Scientist: The target is DNA polymerase III subunit chi from Sansalvadorimonas: MSPQVSFYILQDETLEARAWFACRLADKAWRNGVRTHLHVTNPKDVTALDSMLWSYREDSFLPHVNLDKHSTDTDTIPEPVTLGSSHDLLTSREGLLINLGDDIPKNLDSFERIAEVVVQEPSSLELARTRFRQYKERGMPPKHQKVGQPS

The starting minibinder is: SSERRDLAWDLLARLIFSDDDEDARAALDRARELLEEALRDPDIDPEDARFWREFDRIIENAREGRFGAEDARRQ

Predicted complex (target, then binder):
Amino acid sequence: MSPQVSFYILQDETLEARAWFACRLADKAWRNGVRTHLHVTNPKDVTALDSMLWSYREDSFLPHVNLDKHSTDTDTIPEPVTLGSSHDLLTSREGLLINLGDDIPKNLDSFERIAEVVVQEPSSLELARTRFRQYKERGMPPKHQKVGQPS
Amino acid sequence: SSERRDLAWDLLARLIFSDDDEDARAALDRARELLEEALRDPDIDPEDARFWREFDRIIENAREGRFGAEDARRQ
């Protein structure tokens, strides 16, 4: 019923590393047949993330659609991976939500899993702790997963 | 040394996410003790030493993210 929430704790100290890990997680999900949406807060960051998805590996061919640039109904998008900054587009997606935003997006119940990515940057850590508490308060108590070596 | 690294990561998770500030501070204190013990080992290999030096920065970042600058001056 409710999504399962996991916090991936990285050793890395930069927001760029957070985004790189998210791309690798989306690739792993795709290879396992799991549909994925990557959420960011700032529309400018969607463009940066889109570029990273095209280039995060030398031979990256991860099929994806930038929903901020496409005026389509999310129910009809065949691509296994989507990304965007709108909170309201998520109700038609299922599978994995990767949250790279500052806040928890709305309409989470369609997802089976939520992945939060945490880097060792103080401002980002403060926001991540706040989201962790908010998930608990919403009845989705998170578990944390330690990633000893970033990709 | 793998058991030490696993313990270090468990302490970090408590520092970041524990609901109890006293528990988080206890985790910080233990993490610092573990760091000091690891770096005092004269036989530590270079890769382990690099991990523990980076872990020092990671712990300080996590403390700042949770407790802010107020606690930095007491450490």

Colleague: All the structures and outcomes here are model predictions, untested by experiment.

Scientist: What does Glu64Lys do in the binder's third helix?

Colleague: It ranks about the same, so the starting design stays. Both side chains rest against the target's Pro122, suggesting that this contact is indifferent to charge.

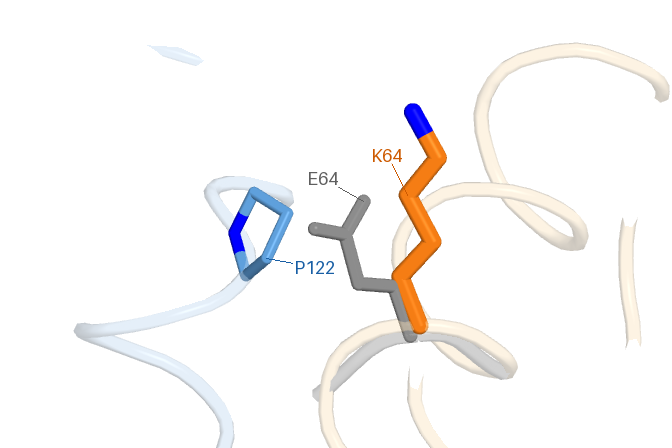
Glu64Lys beside the target's Pro122, with the old side chain gray, the new one orange and target residues blue. Only one of the repeated predictions is pictured each time, with dashes for its possible hydrogen bonds; some don't hold up in repeat predictions, and the text doesn't count them.

Scientist: And Ile16Leu/Phe17Ile, in the first helix?

Colleague: That ranks far worse. Ile16 originally meets the target's Leu125, while Phe17 lies against its Phe7, Ile9, Arg129 and Phe132. The variant has no reliable placement. Isoleucine may fill the ring's space poorly, but either substitution could be responsible.

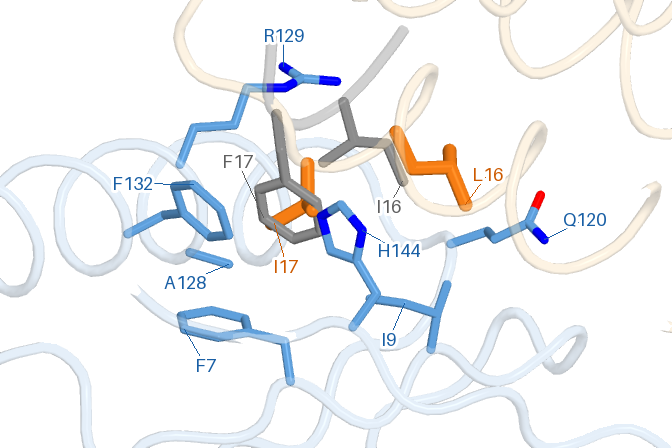
Ile16Leu/Phe17Ile with target residues including Phe7, Ile9, Arg129 and Phe132.

Scientist: What about Phe17Ile/Asn61Ser?

Colleague: Far worse too, with an uncertain binding position. Besides losing the ring, it replaces Asn61, which hydrogen-bonds to the backbone of the target's Gln120 and touches Pro122. The shorter serine might not reach.

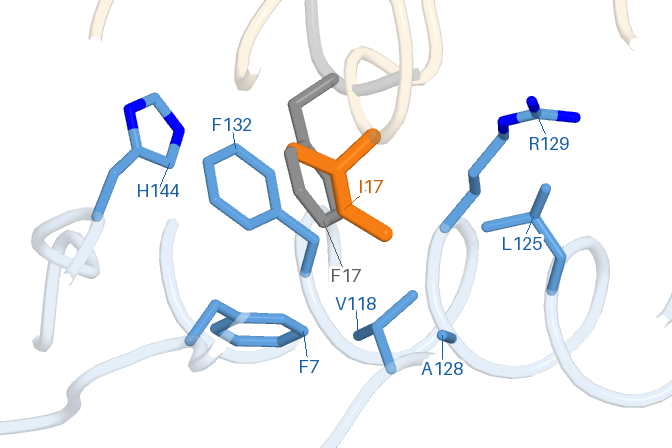
Phe17Ile near the target's Phe7, Arg129 and Phe132.

Scientist: How does Asp10Glu/Asn61Tyr fare?

Colleague: It ranks worse. Asp10 forms a salt bridge with the target's Lys146. Glutamate keeps the charge but is longer, and tyrosine is much bulkier than Asn61. Either might disturb the fit, though the complex is too uncertain to tell.

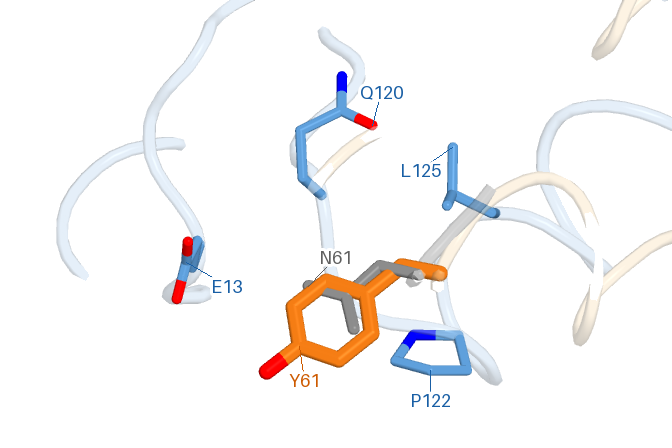
Asn61Tyr near the target's Glu13, Gln120 and Pro122.

Scientist: Ile58Val alone, in the third helix?

Colleague: The variant ranks worse and cannot be placed with confidence. Ile58 sits against the target's Gln11 and Gln120. Valine plausibly gives up some of that contact while offering no hydrogen bonds in return.

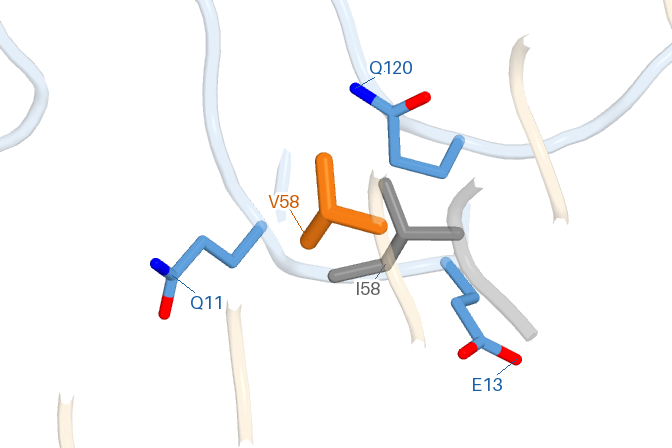
Ile58Val beside the target's Gln11, Glu13 and Gln120.

Scientist: What happens with Phe17Trp/Ile58Leu?

Colleague: It ranks far worse, and no dependable arrangement emerges. Tryptophan may crowd the space near the target's Phe7 and Phe132, and leucine presents a different shape to its Gln11. Their effects can't be separated.

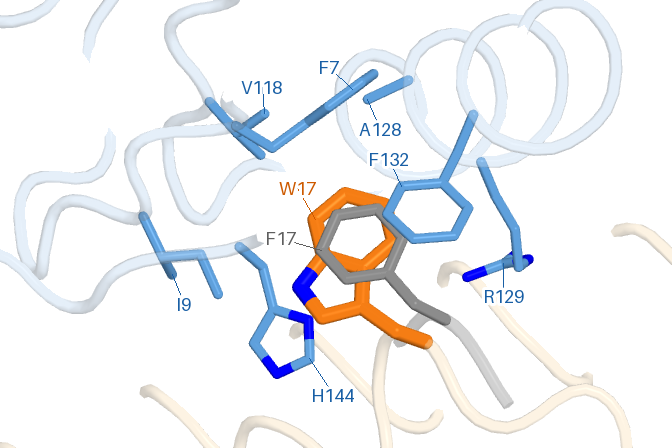
Phe17Trp with the target's Phe7, Ile9, Arg129 and Phe132.

Scientist: And Arg30Gln/Ile58Gln?

Colleague: Far worse again, with the placement unresolved. Arg30, in the second helix, has no lasting contact with the target, though it could support the binder's fold. Glutamine at 58 may be too long to fit beside the target's Gln11 and Gln120.

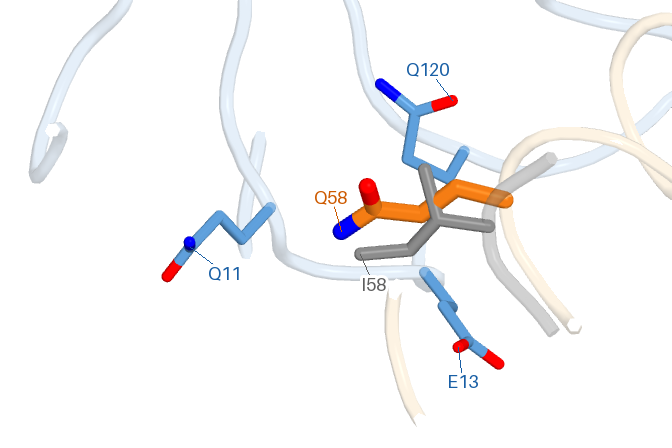
Ile58Gln near the target's Gln11, Glu13 and Gln120.

Scientist: What does Leu12Met do in the first helix?

Colleague: It ranks far worse, with no trustworthy pose. Leu12 only grazes the target's Ile9 and Gln120, so its contacts don't explain the drop. Perhaps its shape helps hold the binder's helices together.

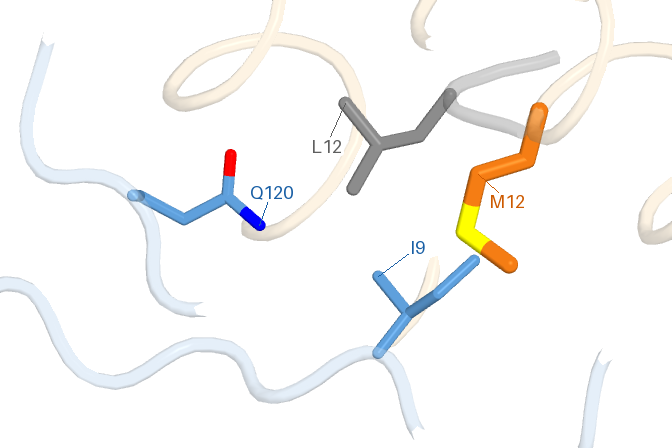
Leu12Met beside the target's Ile9 and Gln120.

Scientist: How about Asp10Leu/Asp19Glu?

Colleague: This pair ranks far worse and leaves the docking uncertain. Leucine cannot keep Asp10's salt bridge to the target's Lys146. Asp19, in the loop after the first helix, pairs with the target's Lys136, and lengthening it may also cost something.

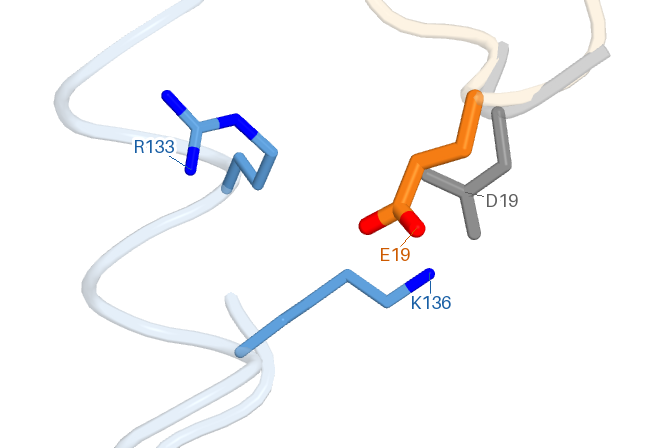
Asp19Glu near the target's Arg133 and Lys136, with the variant laid onto the earlier design's pose.

Scientist: And Leu12Gln/Ala13Asn?

Colleague: Far worse, with no convincing placement. Ala13 lies against the target's His144. Both substitutions put polar amides in nonpolar positions, where they may lack hydrogen-bond partners.

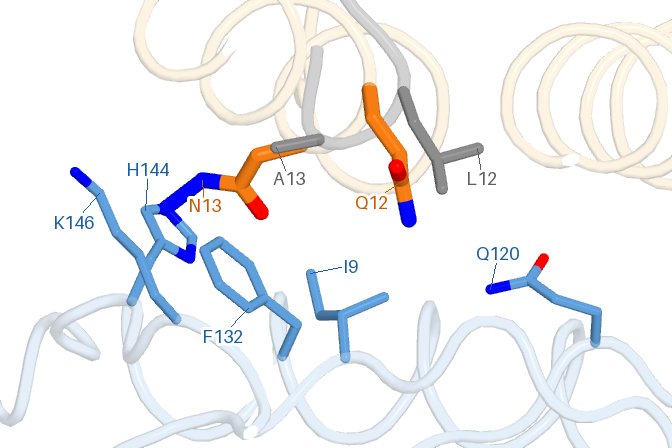
Leu12Gln/Ala13Asn with target residues including Ile9, Gln120 and His144.

Scientist: What about Glu54Gln/Ile58Asn, in the third helix?

Colleague: It ranks better and becomes the best design so far. Glu54 had no consistent target contact, whereas Gln54 touches the target's Gln11 and hydrogen-bonds to its backbone and to Glu13. Asn58 still meets Gln11 and Gln120, and adds hydrogen bonds to Gln11's backbone and side chain. The binder's Phe17 also gains contact with the target's Ala128. Amides seem to suit this polar loop, though neither substitution can take sole credit.

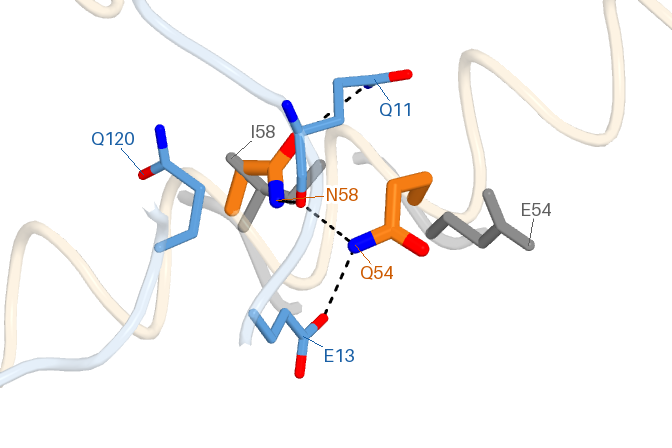
Glu54Gln/Ile58Asn with the target's Gln11, Glu13 and Gln120.

Scientist: Building on that, what does Phe17Asp/Asp19Gly do?

Colleague: It ranks far worse, and the binder adopts a different pose. Asp17 leaves the ring's old site, hydrogen-bonding to the target's Tyr8 and forming salt bridges with its Lys28 and Arg113. Gly19 has no stable partner to replace Lys136. The new contacts apparently don't repay those losses.

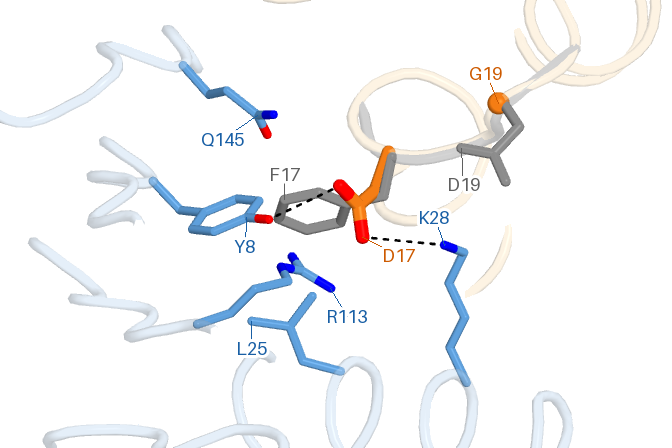
Phe17Asp/Asp19Gly near the target's Tyr8, Lys28 and Arg113, with the old binder laid onto the new pose.

Scientist: And Phe55Thr, in the third helix?

Colleague: That ranks worse. Either residue just brushes the target's Gln11, but the binder's Phe51 loses its contact with Gln11, and Asn58 loses its hydrogen bond to that side chain. The ring may help position its neighbours.

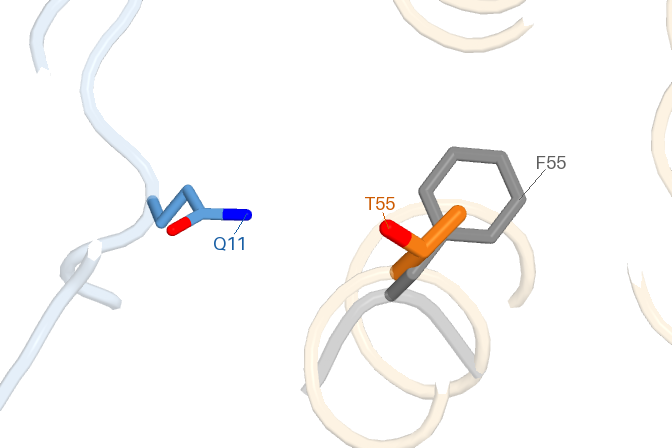
Phe55Thr beside the target's Gln11.

Scientist: What comes of Leu12Ala/Phe55Pro?

Colleague: A far worse ranking, and no secure placement. Both original residues touch the target only lightly, so I suspect the fold. Alanine removes hydrophobic bulk, and proline tends to break helices.

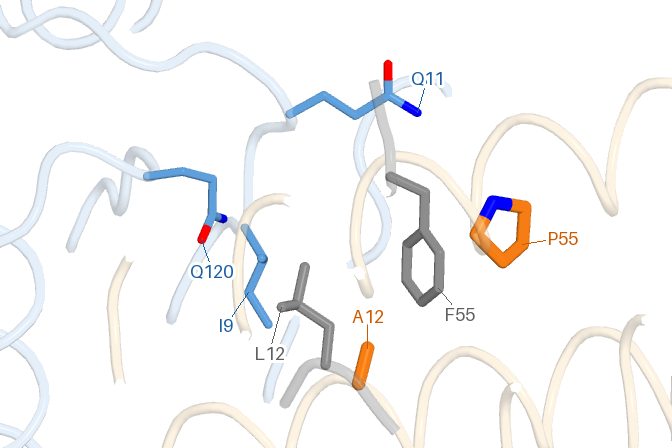
Leu12Ala/Phe55Pro with the target's Ile9, Gln11 and Gln120.

Scientist: How does Gln54Ala do?

Colleague: It ranks far better, making it the best design so far. Alanine gives up the hydrogen bonds to the target's Gln11 and Glu13 and only skims Gln11 and Gln149, while the binder's Arg57 now lies against Glu13. Those bonds were evidently dispensable. A small, helix-favoring residue may let its neighbours settle better.

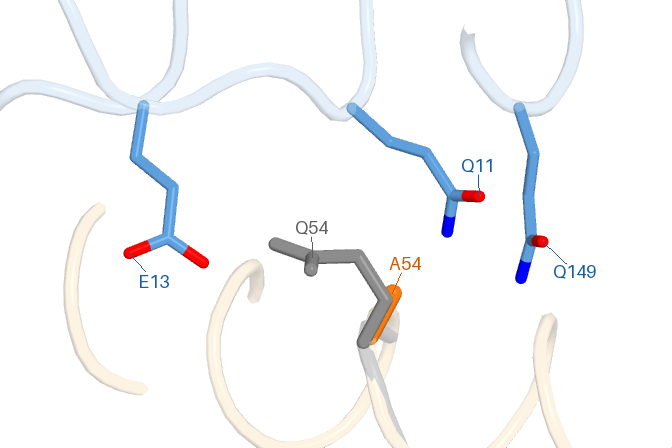
Gln54Ala near the target's Gln11, Glu13 and Gln149.

Scientist: And Ala13Ile/Gly65Ala on top of that?

Colleague: The pair ranks better and is kept. Ala13 met only the target's His144, while Ile13 also reaches Ile9 and Lys146. Gly65 was marginally in contact with the target's Pro122, Glu126 and Arg129, whereas Ala65 nestles against Pro122 and Leu125. The binder's Asn61 gains a hydrogen bond to Glu13, and its Trp9 loses contact with the target's Gly148. Both substitutions plausibly fill spare room, but their shares are unknown.

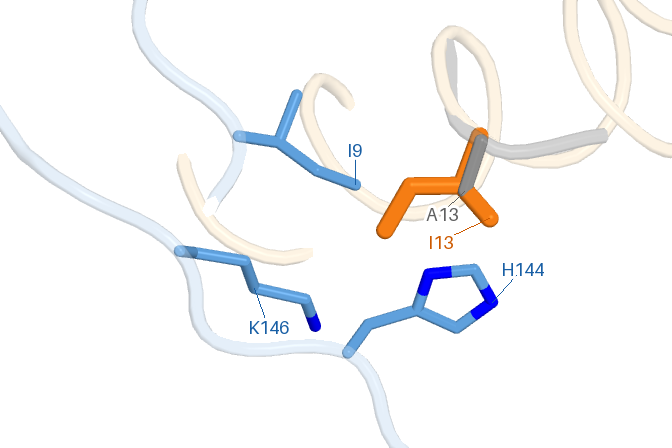
Ala13Ile with the target's Ile9, His144 and Lys146.

Scientist: Which design is best overall?

Colleague: That last one, carrying Ala13Ile/Glu54Ala/Ile58Asn/Gly65Ala. It ranks far better than the start and has a confidently predicted interface: SSERRDLAWDLLIRLIFSDDDEDARAALDRARELLEEALRDPDIDPEDARFWRAFDRNIENAREARFGAEDARRQ

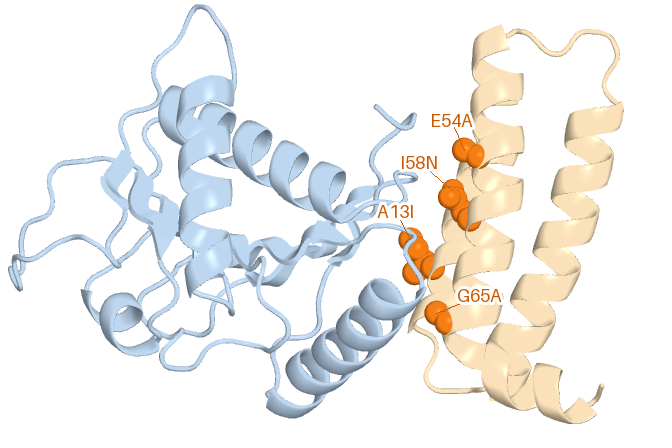
The whole final complex, with the target pale blue, the binder pale orange and side chains that differ from the start as orange spheres.

Scientist: So what does this target want from a binder?

Colleague: The predictions favor a hydrophobic face on the first helix. Trp9 and Ile13 cover the target's Ile9 and Lys146, Ile16 meets Leu125, and Phe17 sits among Phe7, Ala128, Arg129, Phe132 and His144. On either side, the binder's Asp10 and Asp19 pair with the target's Lys146 and Lys136.

On the third helix, they favor short amides at 58 and 61 for hydrogen bonds around the target's Gln11, Glu13 and Gln120, with Arg57 pairing with Glu13. Alanine suits 54 and, less certainly, 65, while 64 accepts either charge.

They argue against shrinking Ile58 to valine or replacing Leu12 or Phe55, however light those last two contacts look. Every variant altering Phe17, Asn61, Asp10 or Asp19 also ranks worse, though always with another substitution present. And extra hydrogen bonds alone don't guarantee a better predicted design.